# Interface mutations in a minibinder against a Burkholderia DUF1488 protein

The starting design was an 84-residue helical minibinder that laid its first, third and fourth helices against the strands and loops of a DUF1488 domain-containing protein from Burkholderia.

Target sequence: MRDHSSRTMTDPTTCLTYPIVCDDLSLSFSAYGTGWGYVAIKLPADIIREKLGANMATREQMLAAFESNRDKITIAVHRHALPSDGRHIQLDKSDF

Starting binder sequence: SSRREKVEEVIEEAAEHLKEFFGDERTIRKAVKILKKGIKKVLKGESLNDIAEDIIDSLEEAGIPEEYRIYIAHLIMDYLAELV

Predicted starting complex, target first:
Amino acid sequence: MRDHSSRTMTDPTTCLTYPIVCDDLSLSFSAYGTGWGYVAIKLPADIIREKLGANMATREQMLAAFESNRDKITIAVHRHALPSDGRHIQLDKSDF
Amino acid sequence: SSRREKVEEVIEEAAEHLKEFFGDERTIRKAVKILKKGIKKVLKGESLNDIAEDIIDSLEEAGIPEEYRIYIAHLIMDYLAELV
Repeated sequence: MRDHSSRTMTDPTTCLTYPIVCDDLSLSFSAYGTGWGYVAIKLPADIIREKLGANMATREQMLAAFESNRDKITIAVHRHALPSDGRHIQLDKSDF
Repeated sequence: SSRREKVEEVIEEAAEHLKEFFGDERTIRKAVKILKKGIKKVLKGESLNDIAEDIIDSLEEAGIPEEYRIYIAHLIMDYLAELV
């Protein structure tokens, strides 16, 4: 019987931090949860426009898209295994 | 509660959160100091995005190891957002 504790990212207690808007309008944030730790995430701007809403041309619109879609973003993050070396996860279109 | 109480609560919660994920007390003290500087900027009305650049620079200047730096920055921003 395997210990599944390392895969608790699907736990409903997973939180996303407030995102930093990068110069290229991508969003930088972390996902974290009690008992499994944290992982840094990059969400590219083209995905925000194509999968999370149209015409996302401003910092405020990228932030609004993030807030409106926290559940979808959490699901997308959960499609990834936690990097053992602490590298970030870069989300892509196939995650949505 | 007063603004002062909310600020104190944010600082305490952030410090506890940092202790949960990071074991180095010196790093935690530096991060809390940088959070306090960020709080002052929030209270003066600076935007969170502008503050984020200053937070990242301050963490680097404080010698916070690169492997922790972005995570600490993200946690600080999350707590600053509670005050906006």

On the fourth helix, binder His74 hydrogen-bonded to the target strand from Ser28 to Ser30. The first helix met target Tyr32 and Tyr38, while the third covered target Tyr18, Ile20 and Val21. All structures and binding outcomes were computed predictions, not measurements. Each trial mutated the best binder so far, called the reference.

## Trial 1

Asn49Asp, His74Ser and Asp78Met replaced residues that hydrogen-bonded to target Val21, Ser28 through Ser30, and Tyr18, respectively. Modelled with the target, the variant appeared to be a weaker binder. Asp49 made only glancing contacts, Ser74 bonded instead to target Thr17 and Tyr18, and Met78 lay against target Thr17 and Tyr32. The new contacts probably could not replace the original hydrogen bonds.

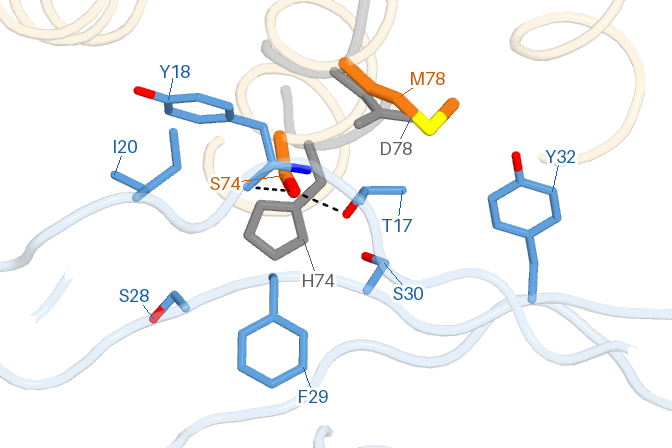
His74Ser and Asp78Met, with old side chains in gray, new ones in orange, and target residues including Thr17, Tyr18 and Ser30 in blue. Here and below, any dashes link polar atoms that lie close in one sampled model; the description keeps to bonds found in a majority of the models.

## Trial 2

Glu20Asp changed a residue with no stable contact, and Phe22Tyr a loop residue resting on target Tyr38. Relative to the reference, predicted binding deteriorated. Neither new residue engaged the target, and binder His74 lost its hydrogen bond to target Phe29. The added hydroxyl may have disfavored the ring's original packing.

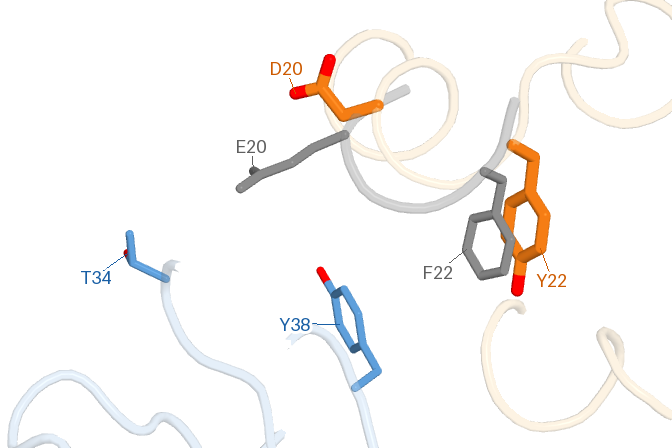
Phe22Tyr and Glu20Asp with target Thr34 and Tyr38.

## Trial 3

Phe21Tyr altered a ring lying on target Gly37 and Tyr38, and Ile56His a side chain grazing target Ile20. Introduced into the reference, the pair impaired predicted binding. Tyr21 kept both contacts, whereas His56 had none. Placing a polar group near a hydrophobic patch may have been costly, but the contacts explained little.

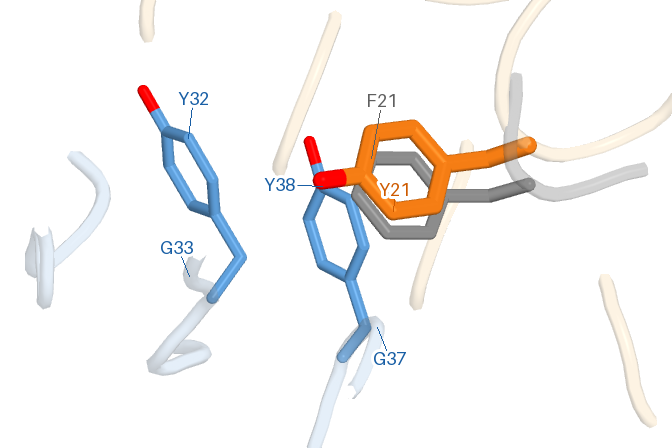
Phe21Tyr with target Tyr32, Gly37 and Tyr38.

## Trial 4

Ile56Met, at the edge of target Ile20, accompanied Tyr71Leu, which replaced a ring spanning target Tyr38 to Ala40 and hydrogen-bonding to the Gly86 backbone. With both, the binder was expected to bind far less tightly. Leu71 retained only target Tyr38, and Met56 made no lasting contact. Reduced coverage of the target strands plausibly contributed.

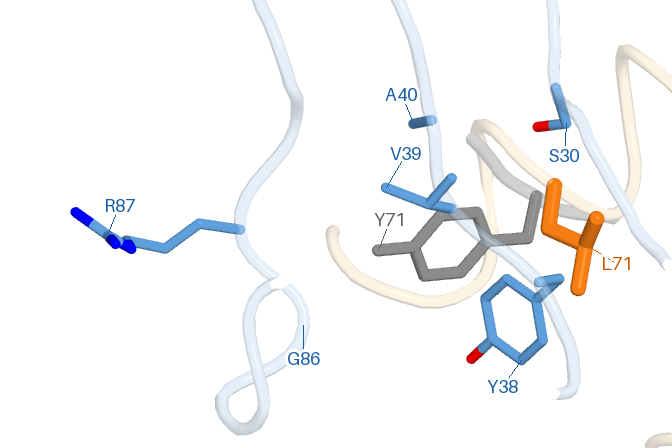
Tyr71Leu with target Tyr38, Val39, Ala40 and Gly86.

## Trial 5

Asn49Lys and Asp78Ser replaced the hydrogen-bond partners of the target backbone at Val21 and Tyr18. The modelled variant appeared to be a much weaker binder. It could not be placed reliably, so its contacts were unknown. Lysine may have repelled target Arg59, and serine may have been too short to reach the backbone.

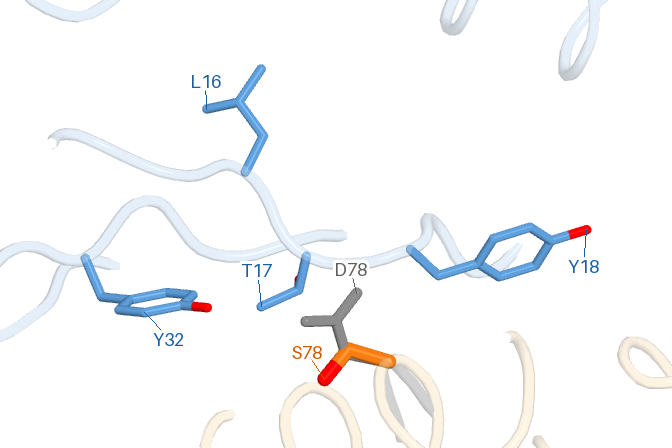
Asp78Ser, superimposed on the reference pose, with target Thr17 and Tyr18.

## Trial 6

Glu20Tyr changed a residue without a steady partner, and His74Tyr the ring bonded to target Ser28, Phe29 and Ser30. Predicted binding deteriorated sharply against the reference. No dependable binding orientation emerged. The larger tyrosine probably could not reproduce the hydrogen-bond geometry of histidine's two ring nitrogens.

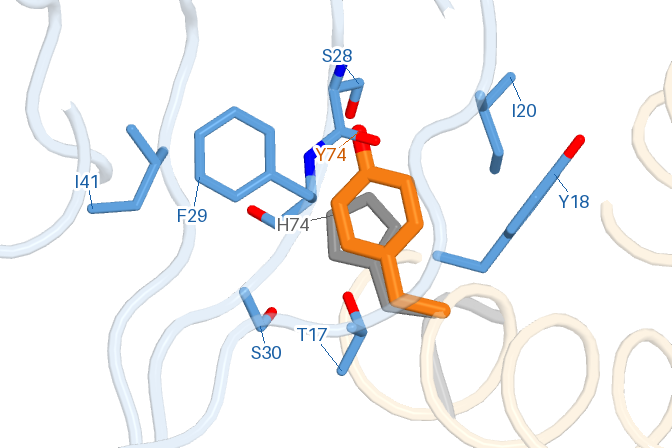
His74Tyr, superimposed on the reference pose, with target Ser28, Phe29 and Ser30.

## Trial 7

Glu20Lys, Phe22Tyr and Asp78Arg were combined. The glutamate had no steady contact, the phenylalanine touched target Tyr38, and the aspartate engaged target Thr17 and Tyr18. Together, the mutations severely impaired computed binding. The binder shifted, with Arg78 against target Thr17 and Tyr32, and Lys20 and Tyr22 unengaged. Binder His17, Phe21 and Ala81 also lost contacts, suggesting that the disturbance spread across the interface.

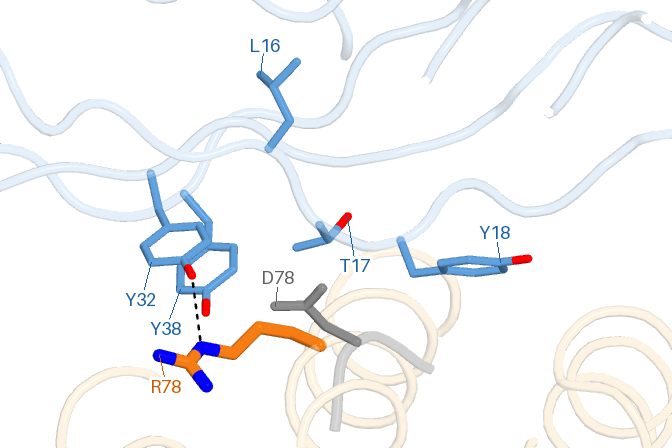
Asp78Arg with target Thr17, Tyr18 and Tyr32.

## Trial 8

Glu67Arg changed an unengaged loop residue, Ile70Leu one that skimmed target Ser28 and Ala40, and Ala81Ser one resting on target Tyr18. With these mutations, the binder was expected to bind more tightly, and it became the reference. Leu70 settled against target Ala40, Ser81 kept its partner, and Arg67 made no steady contact. Binder Tyr71 also reached target Tyr32. Leucine's different branching may have improved the fit, although its effect was not isolated.

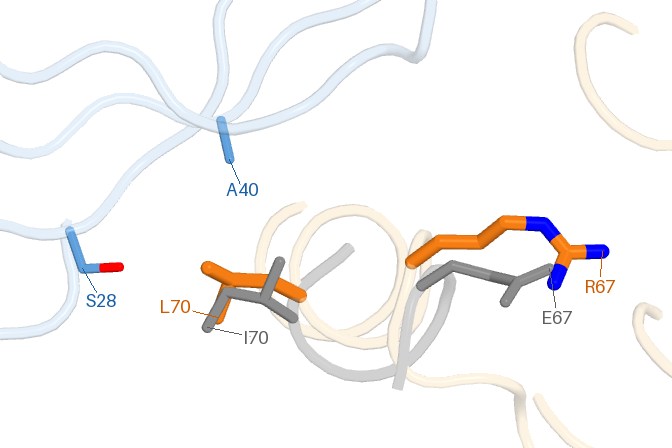
Ile70Leu and Glu67Arg with target Ser28 and Ala40.

## Trial 9

Tyr71Phe removed the hydroxyl from a ring now lying on target Ser30, Tyr32 and Tyr38, while Met77Val shortened a residue on target Ile20. In the modelled complex, the variant seemed a stronger binder, and both mutations were carried forward. Each residue kept its partners, and binder His74 lost contact with target Ile20, so the contacts did not explain the gain.

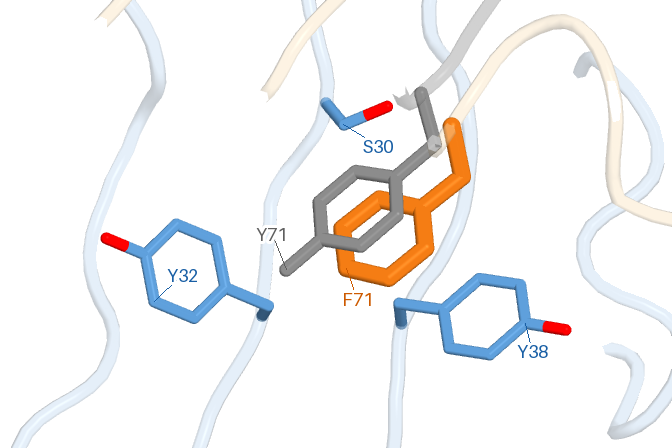
Tyr71Phe with target Ser30, Tyr32 and Tyr38.

## Trial 10

Phe21Gln replaced a ring touching target Tyr32, Gly37 and Tyr38, and Ser81Phe enlarged a residue on target Tyr18. Predicted binding remained about the same, and the reference was retained. Gln21 only brushed the target, while Phe81 stayed on target Tyr18. Either the ring at position 21 was dispensable or the new one at 81 offset its loss.

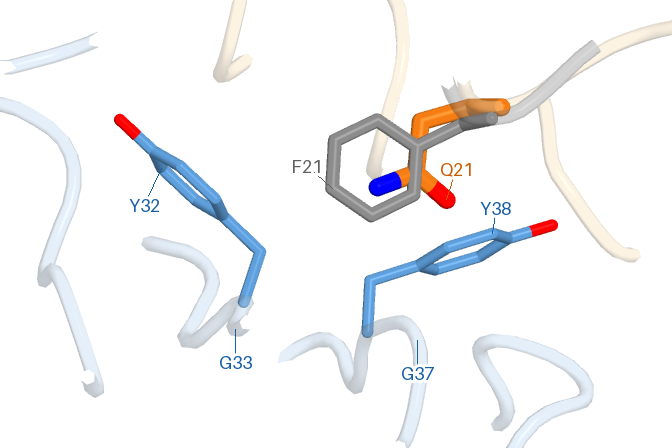
Phe21Gln with target Tyr32, Gly37 and Tyr38.

## Trial 11

Glu20Gln, Arg67Asn and His74Asp altered residues that, in this reference, engaged target Thr34, Asp85 and the strand around Phe29, respectively. Swapped in together, they impaired predicted binding. Gln20 lost its hydrogen bond, and Asn67 made only marginal contacts. Asp74 still bonded to target Ser30 but not to Ser28 or Phe29, suggesting that it was too short to span the site.

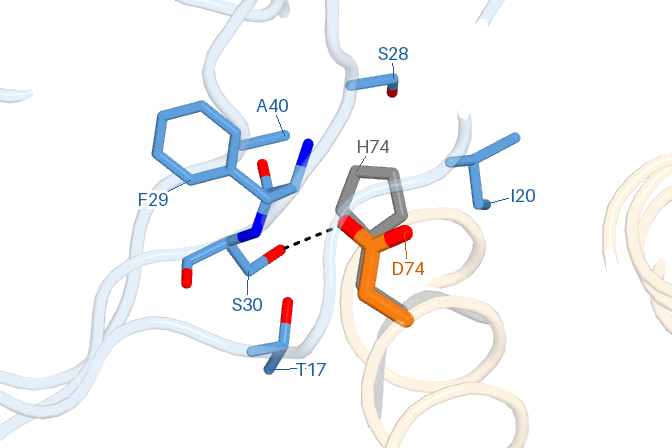
His74Asp with target Thr17, Ser28, Phe29 and Ser30.

## Trial 12

His17Met changed a residue on target Tyr32, and Phe71Thr the ring on target Ser30, Tyr32 and Tyr38. The binder was expected to bind about as tightly, leaving the reference in place. Met17 preserved its contact. Thr71 gave up target Tyr32 but kept the other partners and hydrogen-bonded to target Ser30, which may have compensated for its smaller size.

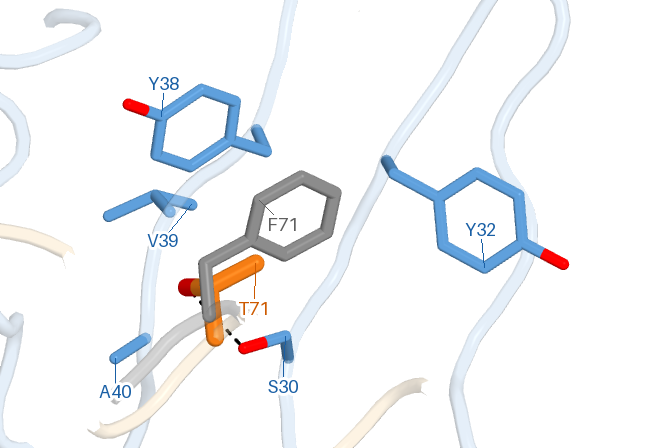
Phe71Thr with target Ser30, Tyr32 and Tyr38.

## Trial 13

Asn49Leu replaced the amide bonded to the target Val21 backbone, and Leu75Trp enlarged a residue on target Tyr32. As modelled, the variant seemed a weaker binder. Leu49 touched target Val21 and Arg59 without a hydrogen bond, and Trp75 found no stable contact. Either loss could have been responsible.

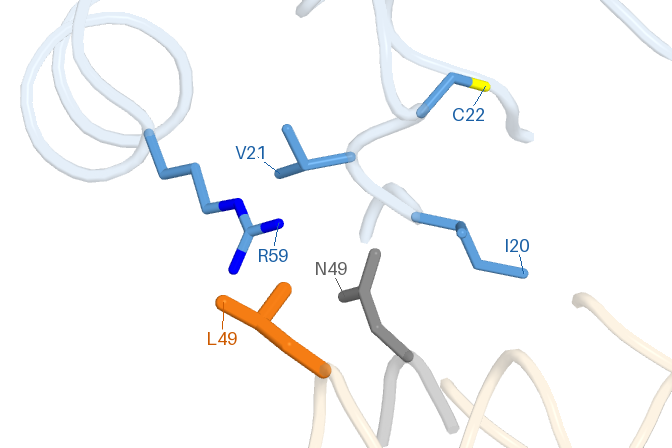
Asn49Leu with target Val21 and Arg59.

## Trial 14

Phe22Leu and Val77Ala trimmed residues touching target Tyr38 and Ile20, respectively, while Glu66Met changed an unengaged loop residue. Compared with the reference, computed binding declined. Leu22 and Met66 had no steady partners, and Ala77 merely grazed target Tyr18. The smaller side chains probably left hydrophobic surface uncovered.

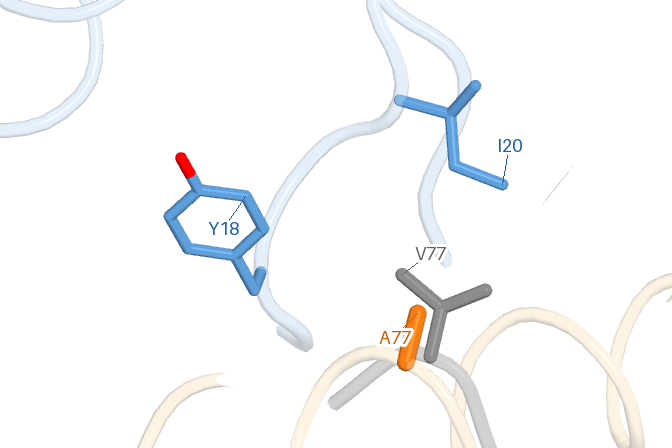
Val77Ala with target Tyr18 and Ile20.

## Trial 15

His17Ile changed a residue on target Tyr32, and Asn49Glu the one bonded to target Val21. Placed in the reference, the pair boosted predicted binding and was carried forward. Glu49 lost the backbone hydrogen bond but stayed against target Val21 and formed a salt bridge with target Arg59. Ile17 remained on target Tyr32, and binder Phe21 gained target Gly33. Charge pairing and more hydrophobic packing may both have helped.

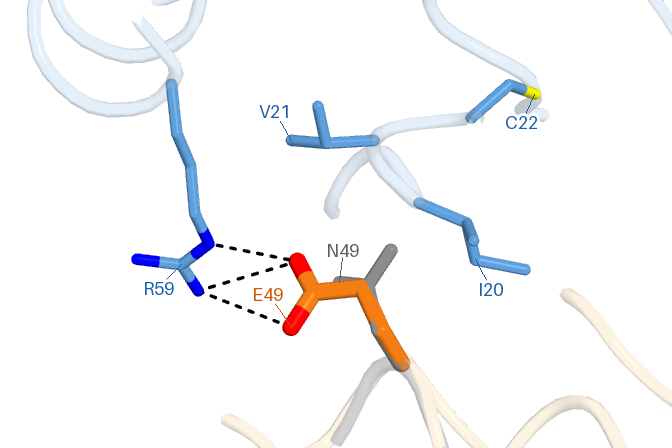
Asn49Glu with target Val21 and Arg59.

## Trial 16

Arg67Phe replaced a residue skimming target Asp85 and Gly86, and Asp78Arg one that touched target Thr17 and bonded to the Tyr18 backbone. With both, the binder was expected to bind less tightly. Phe67 lay along target Ser84 to Gly86, while Arg78 hydrogen-bonded to target Tyr32 instead. These gains apparently did not repay the lost backbone bond.

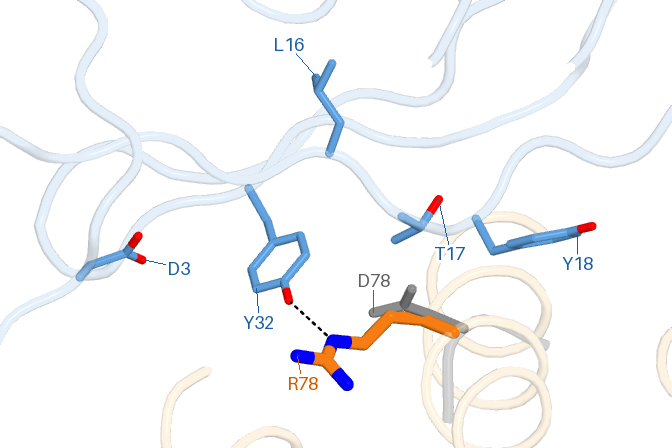
Asp78Arg with target Thr17, Tyr18 and Tyr32.

## Trial 17

Ile17His reverted a residue resting on target Tyr32, and Asp78Arg again replaced the partner of target Thr17 and Tyr18. Modelled in the complex, the variant appeared to be a far weaker binder. His17 and Arg78 both engaged target Tyr32, but binder Phe21 lost target Gly33. The steeper decline than in trial 16 suggested that isoleucine suited position 17 better, that Phe67 had softened the earlier loss, or both.

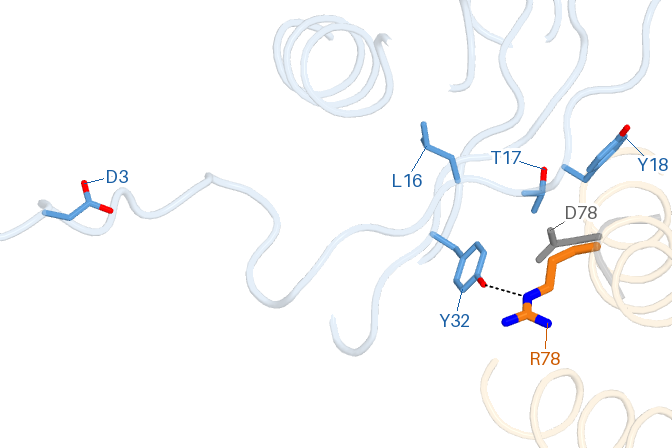
Asp78Arg with target Leu16, Thr17, Tyr18 and Tyr32.

## Trial 18

Leu48Ala shortened a residue on target Tyr18, and Phe71Trp enlarged the ring on target Ser30, Tyr32 and Tyr38. Predicted binding fell far below that of the reference. Ala48 no longer reached the target, whereas Trp71 kept the same partners. Lost packing on target Tyr18 was a likely cause, although crowding by tryptophan could not be excluded.

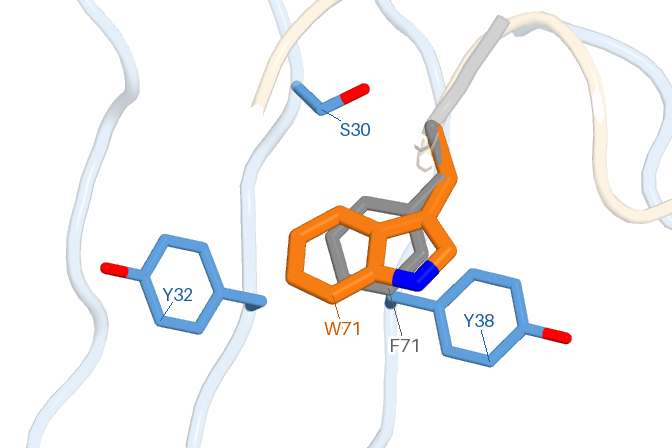
Phe71Trp with target Ser30, Tyr32 and Tyr38.

## Final design and target preferences

The best design came from trial 15 and was predicted to bind far better than the start, with a confidently modelled interface. It carried His17Ile, Asn49Glu, Glu67Arg, Ile70Leu, Tyr71Phe, Met77Val and Ala81Ser.

Final binder sequence: SSRREKVEEVIEEAAEILKEFFGDERTIRKAVKILKKGIKKVLKGESLEDIAEDIIDSLEEAGIPERYRLFIAHLIVDYLSELV

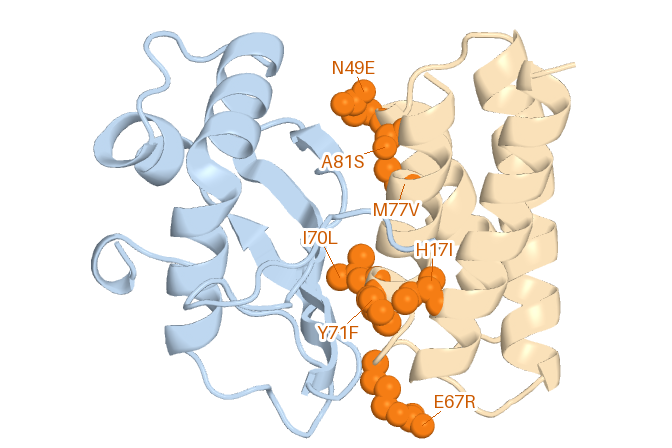
The final complex, with the target in pale blue, the binder in pale orange and side chains that differ from the start as orange spheres.

Because mutations always came in groups, preferences at single positions remained inferences. The predictions favored a polar center, with binder His74 bonded to target Ser28 through Ser30 and binder Asp78 to the target Tyr18 backbone. Every variant that replaced either fared worse. At binder position 49, they favored glutamate, which had both the charge and the reach to pair with target Arg59, over variants carrying aspartate, lysine or leucine.

Around these bonds, the predictions favored hydrophobic cover: Leu48 on target Tyr18, Val77 on target Ile20, Leu70 on target Ala40, and Ile17, Phe71 and Leu75 around target Tyr32. Binder positions 21 and 71 tolerated glutamine and threonine in the combinations tried, so an aromatic ring was not always required. The predictions argued against combinations that cut binder positions 48 or 77 to alanine, put leucine at 71, put tryptophan at 71 or 75, or replaced Phe22 or Ile56.